Antibody Fv designs against a DUF1659 domain-containing protein

Target, a DUF1659 domain-containing protein from Synergistales: MASYIPVQSRLNIRVQVGTDAEGKPVLANLNIRDIDPAATAEAIASVTQAIGSLLAYPVVDTYKIDTDELDTAA

Starting Fv, with heavy chain (HC) and light chain (LC) each numbered sequentially: VH: QVQLVQSGAEVKKPGASVKVSCKASGYTLILAYTHWVRQAPGQGLEWMGETLAFLGTTTYNEKFKGKATMTRDTSTSTAYMELSSLRSEDTAVYYCTIEALTDDYLLYWGQGTLVTVSS VL: DIVMTQTPLSLSVTPGQPASISCRSSQSLLDSDGYNLLEWYLQKPGQSPKLLIYKASRRESGVPDRFSGSGSGTGFTLKISRVEAEDVGVYYCFQLLYLPLTFGGGTKLEIK

Predicted starting complex, target first:
């Protein structure tokens, strides 16, 4: 039976750092490496909010990016 | 203007320990990774690990687990790396360098700290 | 661990001539946002490393425009259009996508 084995996980948090001449948001990507692959959405939301507050930038969105190894052991 | 100032050169005997400091000025460490990089005499650069000051979390290169301990003090904007059980192979220049969370590159570098381990 | 292989190990270049340094990674450095997390650093004799290029092709502020980076995925190149005496040193590529983060072995540039 095949399964995924977690290898590494990171957060990508996007914040609005400005506005361009056309009124479009200018975004910055914040990457937090080596997070717990099993981190809860609540924990991630709390970290994301805290970072946005410290930077005084609105958070636009947040992604949890997982790298898994496919285990096909037979 | 951002500057990283590292503690001075150290000469140690085998078995001793050393703690290298890296003080940032003109920059707030809380939303940054501090990286430590080793360069043995005549050799290339080797990544040792990183600390994210906001979370107080450290990720080590496996090669240096048990050898290096990386910490920080956000109130003084200072990062630390302690090397334990020193051996002659630990003779190297040790650099600290900063990656802001908004960047994905090592922009600011300390001047390096030479640690010499000899009997 | 991602292995970063630089070629050549050393270069001897006449001033004013171009130079090219290659870096190959054992895995793709293209992240989910479409950026290659590959940097180039120069360490001049007796100095700390200095960032030249980030995200494979973006030149850091203050870096002369004779330096350029290119490549994607696993293959990357640093070019110097006209080498000057101040360009002497060791060039390192570095990947920032997968832990442990890893440097290439370095390429020493000398003036002939």
């Amino acid at each position: 039976m095949a399964s995924y084995i977690p290898v590494q996980s990171r957060l990508n948090i996007r914040v609005q750092v400005g506005t361009d001449a056309e009124g479009k948001p200018v975004l910055a990507n914040l990457n937090i490496r080596d997070i717990d692959p099993a981190a809860t959405a609540e924990a991630i939301a709390s970290v994301t909010q805290a970072i946005g507050s410290l930077l005084a930038y609105p958070v636009v969105d947040t992604y949890k990016i997982d790298t898994d190894e496919l285990d096909t052991a037979a | 203007q951002v500057q990283l100032v590292q503690s001075g050169a150290e000469v140690k005997k085998p078995g001793a320990s050393v703690k290298v400091s890296c003080k940032a000025s003109g920059y707030t460490l809380i939303l940054a990774y501090t990286h430590w990089v080793r360069q043995a005499p005549g050799q290339g650069l080797e990544w040792m690990g990183e600390t994210l000051a906001f979370l107080g979390t450290t990720t080590y290169n496996e090669k240096f687990k048990g050898k290096a301990t990386m910490t920080r003090d956000t109130s003084t904007s200072t990062a630390y790396m302690e090397l334990s059980s020193l051996r002659s192979e630990d003779t190297a220049v040790y650099y600290c360098t900063i990656e802001a969370l908004t960047d994905d590159y090592l922009l600011y570098w300390g001047q390096g700290t030479l640690v010499t381990v000899s009997s | 661990d991602i292995v970063m292989t630089q070629t050549p190990l050393s270069l001897s270049v006449t001033p004013g001539q171009p130079a090219s340094i290659s870096c190959r990674s054992s895995q793709s450095l293209l992240d989910s946002d479409g950026y290659n997390l590959l940097e180039w650093y120069l360490q001049k004799p007796g100095q700390s490393p200095k960032l030249l290029i980030y995200k494979a092709s973006r030149r850091e502020s203050g870096v002369p425009d004779r330096f350029s980076g290119s490549g994607s995925g696993t293959g990357f190149t640093l070019k110097i259009s006209r080498v000057e005496a101040e360009d002497v040193g060791v060039y390192y590529c570095f990947q920032l996508l997968y832990l442990p983060l890893t440097f290439g072995g370095g390429t020493k540039l000398e003036i002939k």

All structures and binding effects were computed, not measured.

Design 1 carried HC Y33P/F54Y. HC Y33, in CDR-H1, had lain against target R33 and hydrogen-bonded to its backbone, while HC F54, in CDR-H2, had covered the target's helical residues A50, I51 and L54. Put simply, the pair made the binder stick far less tightly in the prediction. No reliable pose emerged, but proline could not have supplied the tyrosine's hydrogen bond and may have distorted the loop.

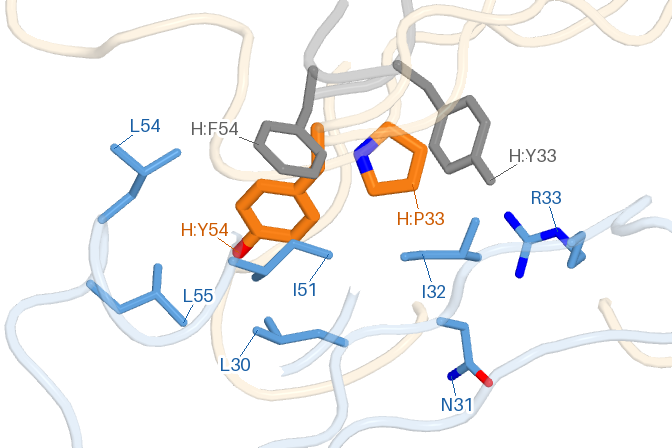
HC Y33P/F54Y near target R33, I51 and L54, with old side chains gray, new ones orange and target residues blue. These views use one predicted model apiece and draw its polar contacts as dashes; the discussion ignores those that don't recur across predictions.

Design 2 made HC Y33E/L55M on the starting sequence, replacing the same tyrosine and a CDR-H2 leucine that had grazed target I32. The model expected binding to fall steeply. It could not place the binder with confidence; a charge complementary to target R33 was apparently not enough.

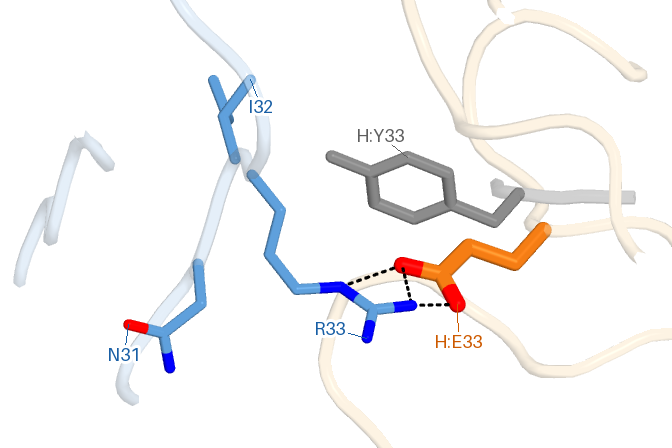
HC Y33E beside target N31, I32 and R33.

Design 3 combined HC L101P with LC Y98K. HC L101, in CDR-H3, had rested on target L30, and LC Y98, in CDR-L3, had brushed target Q8 and T67. Predicted affinity went far down. The pose was uncertain, so lost hydrophobic packing or a proline-strained loop remained only possible causes.

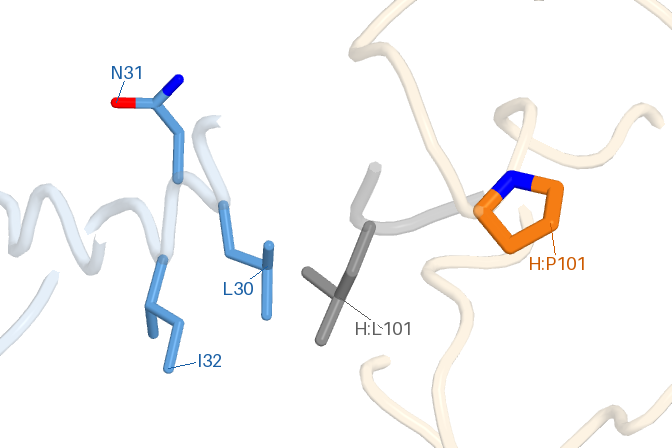
HC L101P laid onto the earlier pose, near target L30, N31 and I32.

Design 4 carried HC F54W/L101Y/T102R. HC F54 had sat on the target helix, and both CDR-H3 residues had met target L30. The modelled binder held on much less tightly. No dependable contacts could be read, though three larger side chains may have crowded this hydrophobic surface.

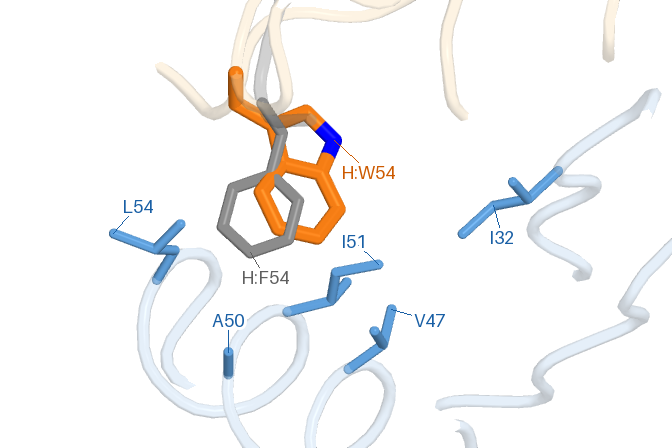
HC F54W laid onto the earlier pose, near target V47, A50, I51 and L54.

Design 5 paired HC E50D with LC D33G. HC E50, in CDR-H2, had formed a salt bridge with target R33, and LC D33, in CDR-L1, had skimmed target N12 and N29. Binding was expected to hold, and the swaps were not kept. The shorter acid still made the bridge, the glycine had no steady contact, and HC L55 reached target V47. Preserving the charge pair probably made the change tolerable.

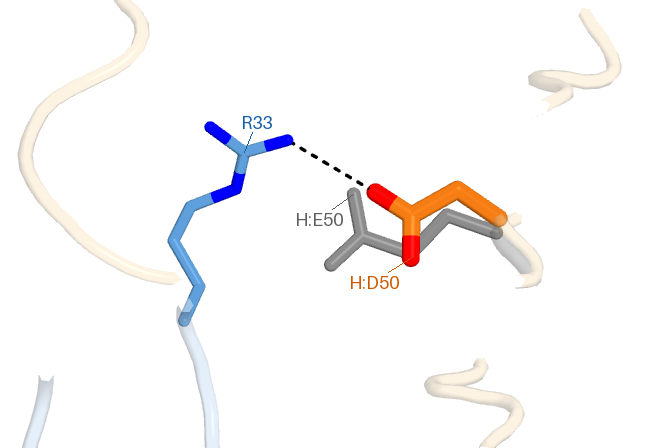
HC E50D beside target R33.

Design 6 joined HC T59H to LC D33Y. HC T59, in CDR-H2, had touched and hydrogen-bonded to target D34, whereas LC D33 had made only glancing contacts. Predicted affinity went down. The histidine still touched target D34 but lost the bond. The tyrosine lay across target N12, R14, N29 and Y63 and hydrogen-bonded to D61. The added contacts may not have repaid the lost bond or the burial of polar groups.

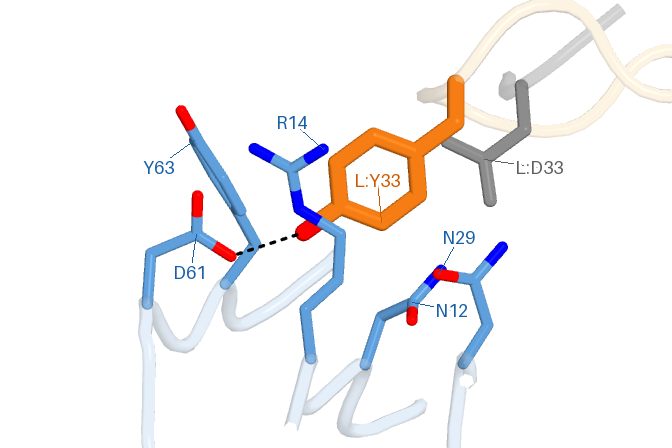
LC D33Y among target N12, R14, N29, D61 and Y63.

Design 7 combined HC Y33D with LC L96Y, both beside target R33, which the tyrosine had held and the CDR-L3 leucine had only grazed. In short, the binder was predicted to stick far more loosely. No trustworthy pose resulted. Aspartate may have been unfavorable near HC E50 and E99, two acids already paired with that arginine.

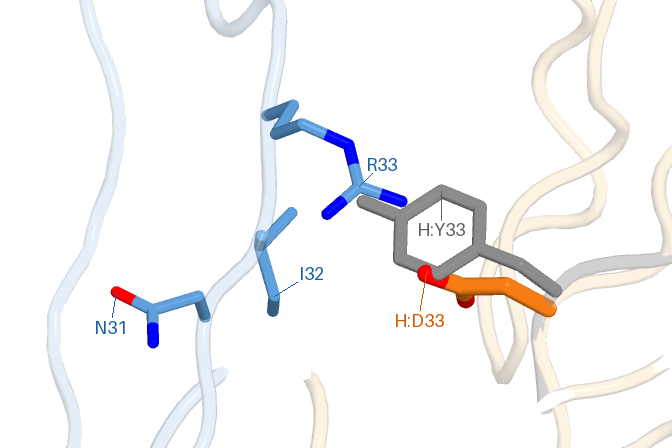
HC Y33D laid onto the earlier pose, beside target N31, I32 and R33.

Design 8 carried LC L96H/L99S in CDR-L3. LC L96 had brushed target R33, while LC L99 had leaned on target R33 and D34 and made a backbone hydrogen bond to Q8. The model expected binding to stay about level, and neither swap was kept. The histidine remained marginal and the serine only skimmed target Q8, suggesting that the contacts of LC L99 contributed little.

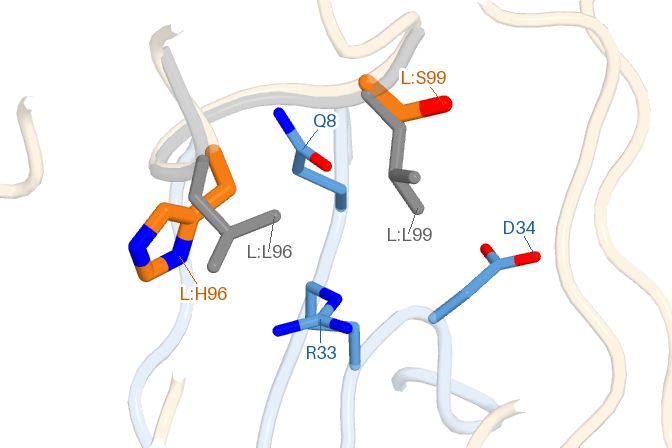
LC L96H/L99S near target Q8, R33 and D34.

Design 9 carried HC L31Q/Y33R in CDR-H1. The leucine had nestled against target L54 and L55, and the tyrosine against target R33. Computed affinity dropped sharply. The binder could not be placed reliably. A polar amide facing leucines, and an arginine replacing the tyrosine's contacts, were both plausible costs.

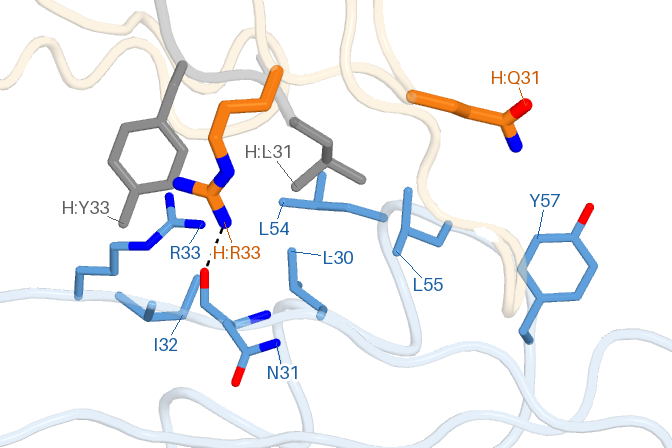
HC L31Q/Y33R near target R33, L54 and L55.

Design 10 made LC S32I/Y35D in CDR-L1. The serine had hydrogen-bonded to target R10, and the tyrosine had lacked a steady partner. The pair made the modelled binder stick more tightly, and this replaced the start as the best design so far. The isoleucine settled on target N12, Y63 and I65, and the aspartate grazed N29. LC D33 gained a hydrogen bond to target N29, and HC T102 reached target L55. Hydrophobic cover for the strands or a resettled loop could have helped.

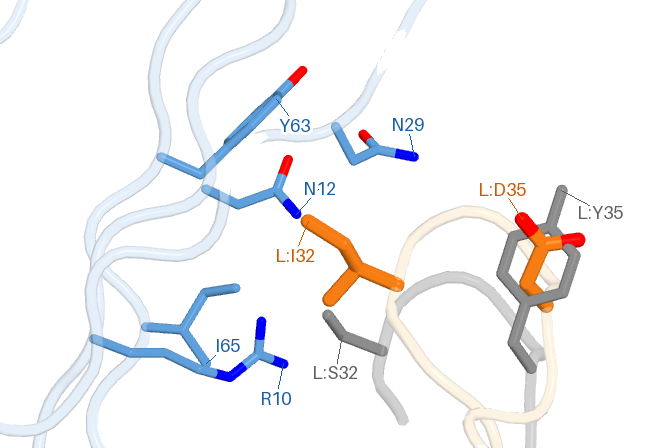
LC S32I/Y35D near target R10, N12, N29, Y63 and I65.

Design 11 added LC D33N/L99S to design 10. The aspartate had hydrogen-bonded to target N29, and the leucine had contacted target Q8, R33 and D34. Binding was expected to hold, so design 10 stayed. The asparagine bonded to both target N12 and N29, while the serine kept the backbone bond to Q8 but lost the leucine's packing. The effects may have been small or may have cancelled.

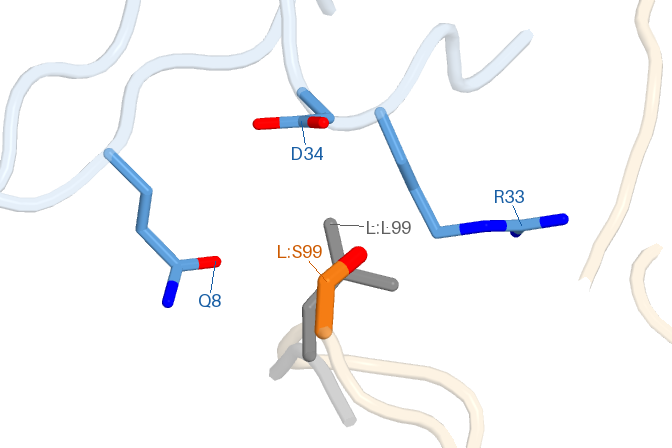
LC L99S near target Q8, R33 and D34.

Design 12 combined HC T102L with LC D33N/L37Y. HC T102 had touched target L30 and L55; in CDR-L1, LC D33 had bonded to target N29 and LC L37 had brushed target N31. Predicted affinity went up, making this the best design so far. The new leucine lay on target L30, the asparagine hydrogen-bonded to N12 and N29 and touched R14, and the tyrosine hydrogen-bonded to N31. A greasier side chain on a hydrophobic patch and added bonds to strand amides were both plausible gains, but neither was isolated.

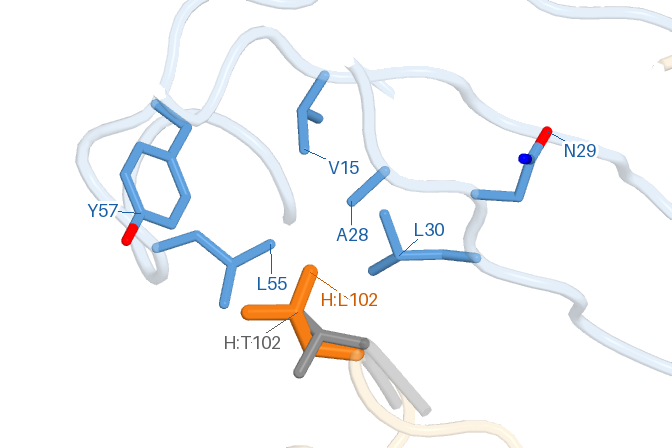
HC T102L among target V15, L30, L55 and Y57.

Design 13 made the reversions LC I32S/N33D on design 12. The isoleucine had covered target Y63 and I65, and the asparagine had engaged target N12, R14 and N29. Put simply, the binder was predicted to stick much as before, and design 12 stayed. The serine only grazed target I65, but the aspartate kept both hydrogen bonds, and HC L55 met target V47. Neither replaced residue seemed essential in this background.

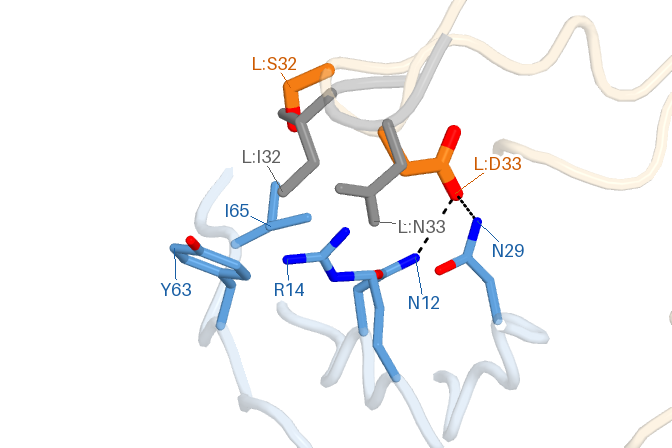
LC I32S/N33D near target N12, R14, N29, Y63 and I65.

Design 14 carried HC Y33W/F54Y, changing the rings that had contacted target R33 and the helix at A50, I51 and L54. The model expected binding to fall. The tryptophan bonded to the backbone of target N31 instead and lay against target I32, while the tyrosine kept target I51 and L54 but lost A50. HC L31 also left target L55, so the bulkier rings may have shifted the fit.

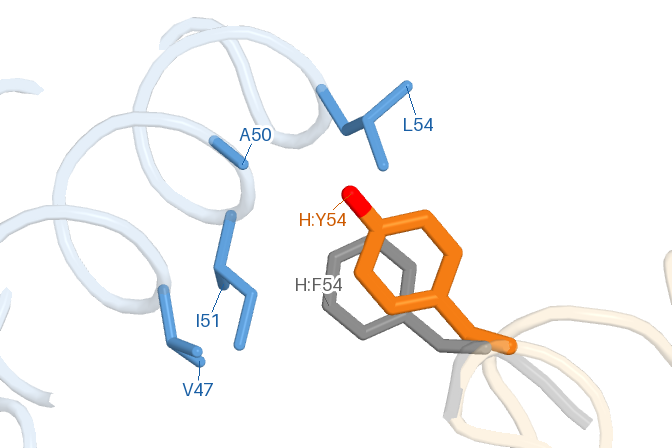
HC F54Y near target V47, A50, I51 and L54.

Design 15 paired HC Y105R with LC L96H. The CDR-H3 tyrosine had made no steady contact, and the leucine had skimmed target R33. Computed affinity rose, and this became the best design so far. Neither new side chain engaged the target more than its predecessor. Elsewhere, HC L31 gained packing with target I51 and LC Y37 with target N31, while HC L102 lost it with target L30 and LC N33 with target N29. The contacts did not explain the gain.

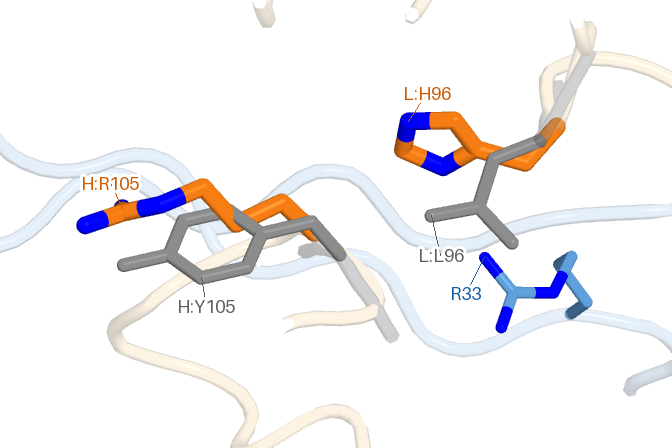
HC Y105R and LC L96H, with target R33.

Design 16 added HC Y33K/L55Y to design 15. The old tyrosine had held target R33, and the leucine had brushed target I32. The modelled binder stuck about as tightly as before, and the swaps were not kept. The lysine hydrogen-bonded to the backbone of target N31, despite the like charge of R33 nearby, and the new tyrosine rested on target V47. That packing, or the improved background, may have offset the loss of HC Y33.

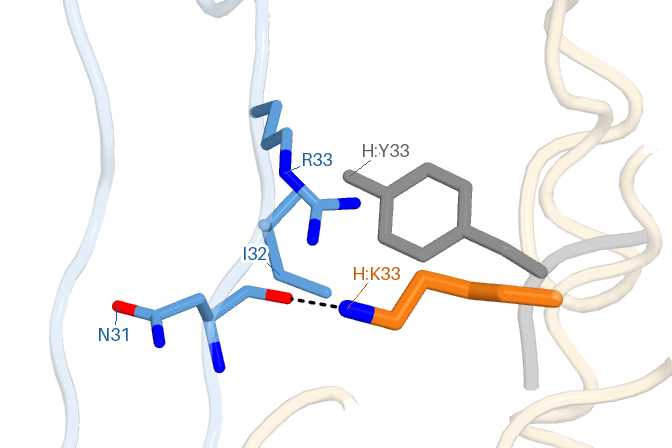
HC Y33K beside target N31, I32 and R33.

Design 17 carried LC Y37L/Y98F. LC Y37 had touched and hydrogen-bonded to target N31, and LC Y98 had lain on target Q8. The model expected little change in binding, and design 15 stayed. Both replacements made only light contact, while HC L101 gained target I32 and LC I32 gained target N12. Both hydroxyls therefore appeared dispensable.

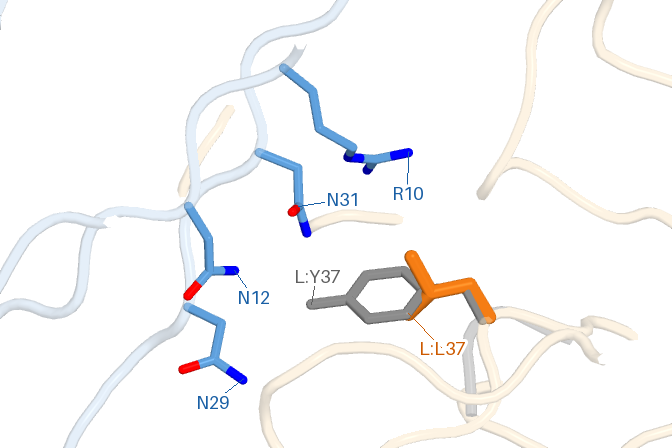
LC Y37L near target R10, N12, N29 and N31.

Design 18 combined HC F54L with LC Y98R. The phenylalanine had covered target I51 and L54, and the tyrosine target Q8. Predicted affinity went down. The leucine reached only target I51, which HC L31 no longer touched. The arginine hydrogen-bonded to target T67, and LC H96 gained a backbone bond with target R33, but thinner packing on the helix probably outweighed these additions.

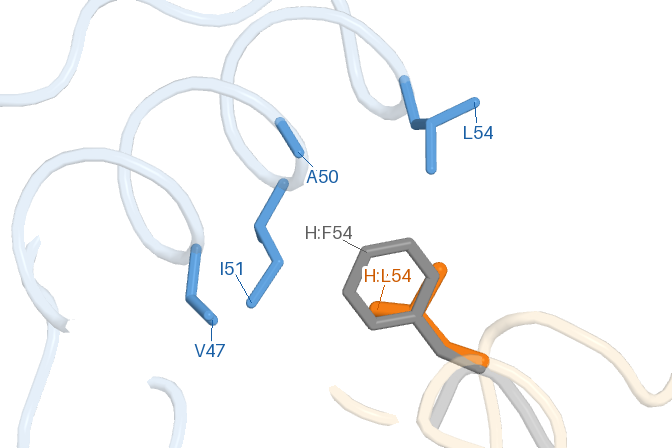
HC F54L near target V47, A50, I51 and L54.

Design 15 was the best overall, with a confidently modelled interface and far better predicted binding than the start. It carried HC T102L/Y105R and LC S32I/D33N/Y35D/L37Y/L96H.

Final sequence: VH: QVQLVQSGAEVKKPGASVKVSCKASGYTLILAYTHWVRQAPGQGLEWMGETLAFLGTTTYNEKFKGKATMTRDTSTSTAYMELSSLRSEDTAVYYCTIEALLDDRLLYWGQGTLVTVSS VL: DIVMTQTPLSLSVTPGQPASISCRSSQSLLDINGDNYLEWYLQKPGQSPKLLIYKASRRESGVPDRFSGSGSGTGFTLKISRVEAEDVGVYYCFQHLYLPLTFGGGTKLEIK

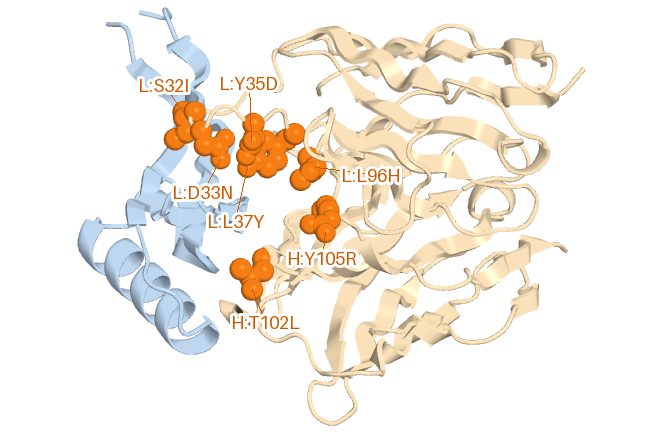
The whole final complex, with the target pale blue, the binder pale orange and side chains that differ from the start as orange spheres.

The predictions favored keeping the heavy-chain core. Target R33 was held by two acids, HC E50 and E99, and by HC Y33, with aspartate tolerated at HC 50. On either side, HC T59 and D104 hydrogen-bonded to target D34 and N31. The target's hydrophobic surface, formed by L30, I32, I51, L54 and L55, suited leucines at HC 31, 52, 101 and 102 and phenylalanine at HC 54.

Around that core, the favored CDR-L1 offered an acid at LC 31 for target R10, a hydrophobic side chain at LC 32 for target Y63 and I65, and hydrogen-bonding groups at LC 33, 35 and 37 for target N29 and N31, although LC 32, 33 and 37 tolerated reversion.

The predictions argued against prolines at HC 33 and 101, a polar residue at HC 31, and any of the tested replacements for HC F54. Designs lacking HC Y33 also fared worse, except when lysine came with HC L55Y in an improved background. Because swaps always came in groups, these preferences rested on combinations rather than on single residues.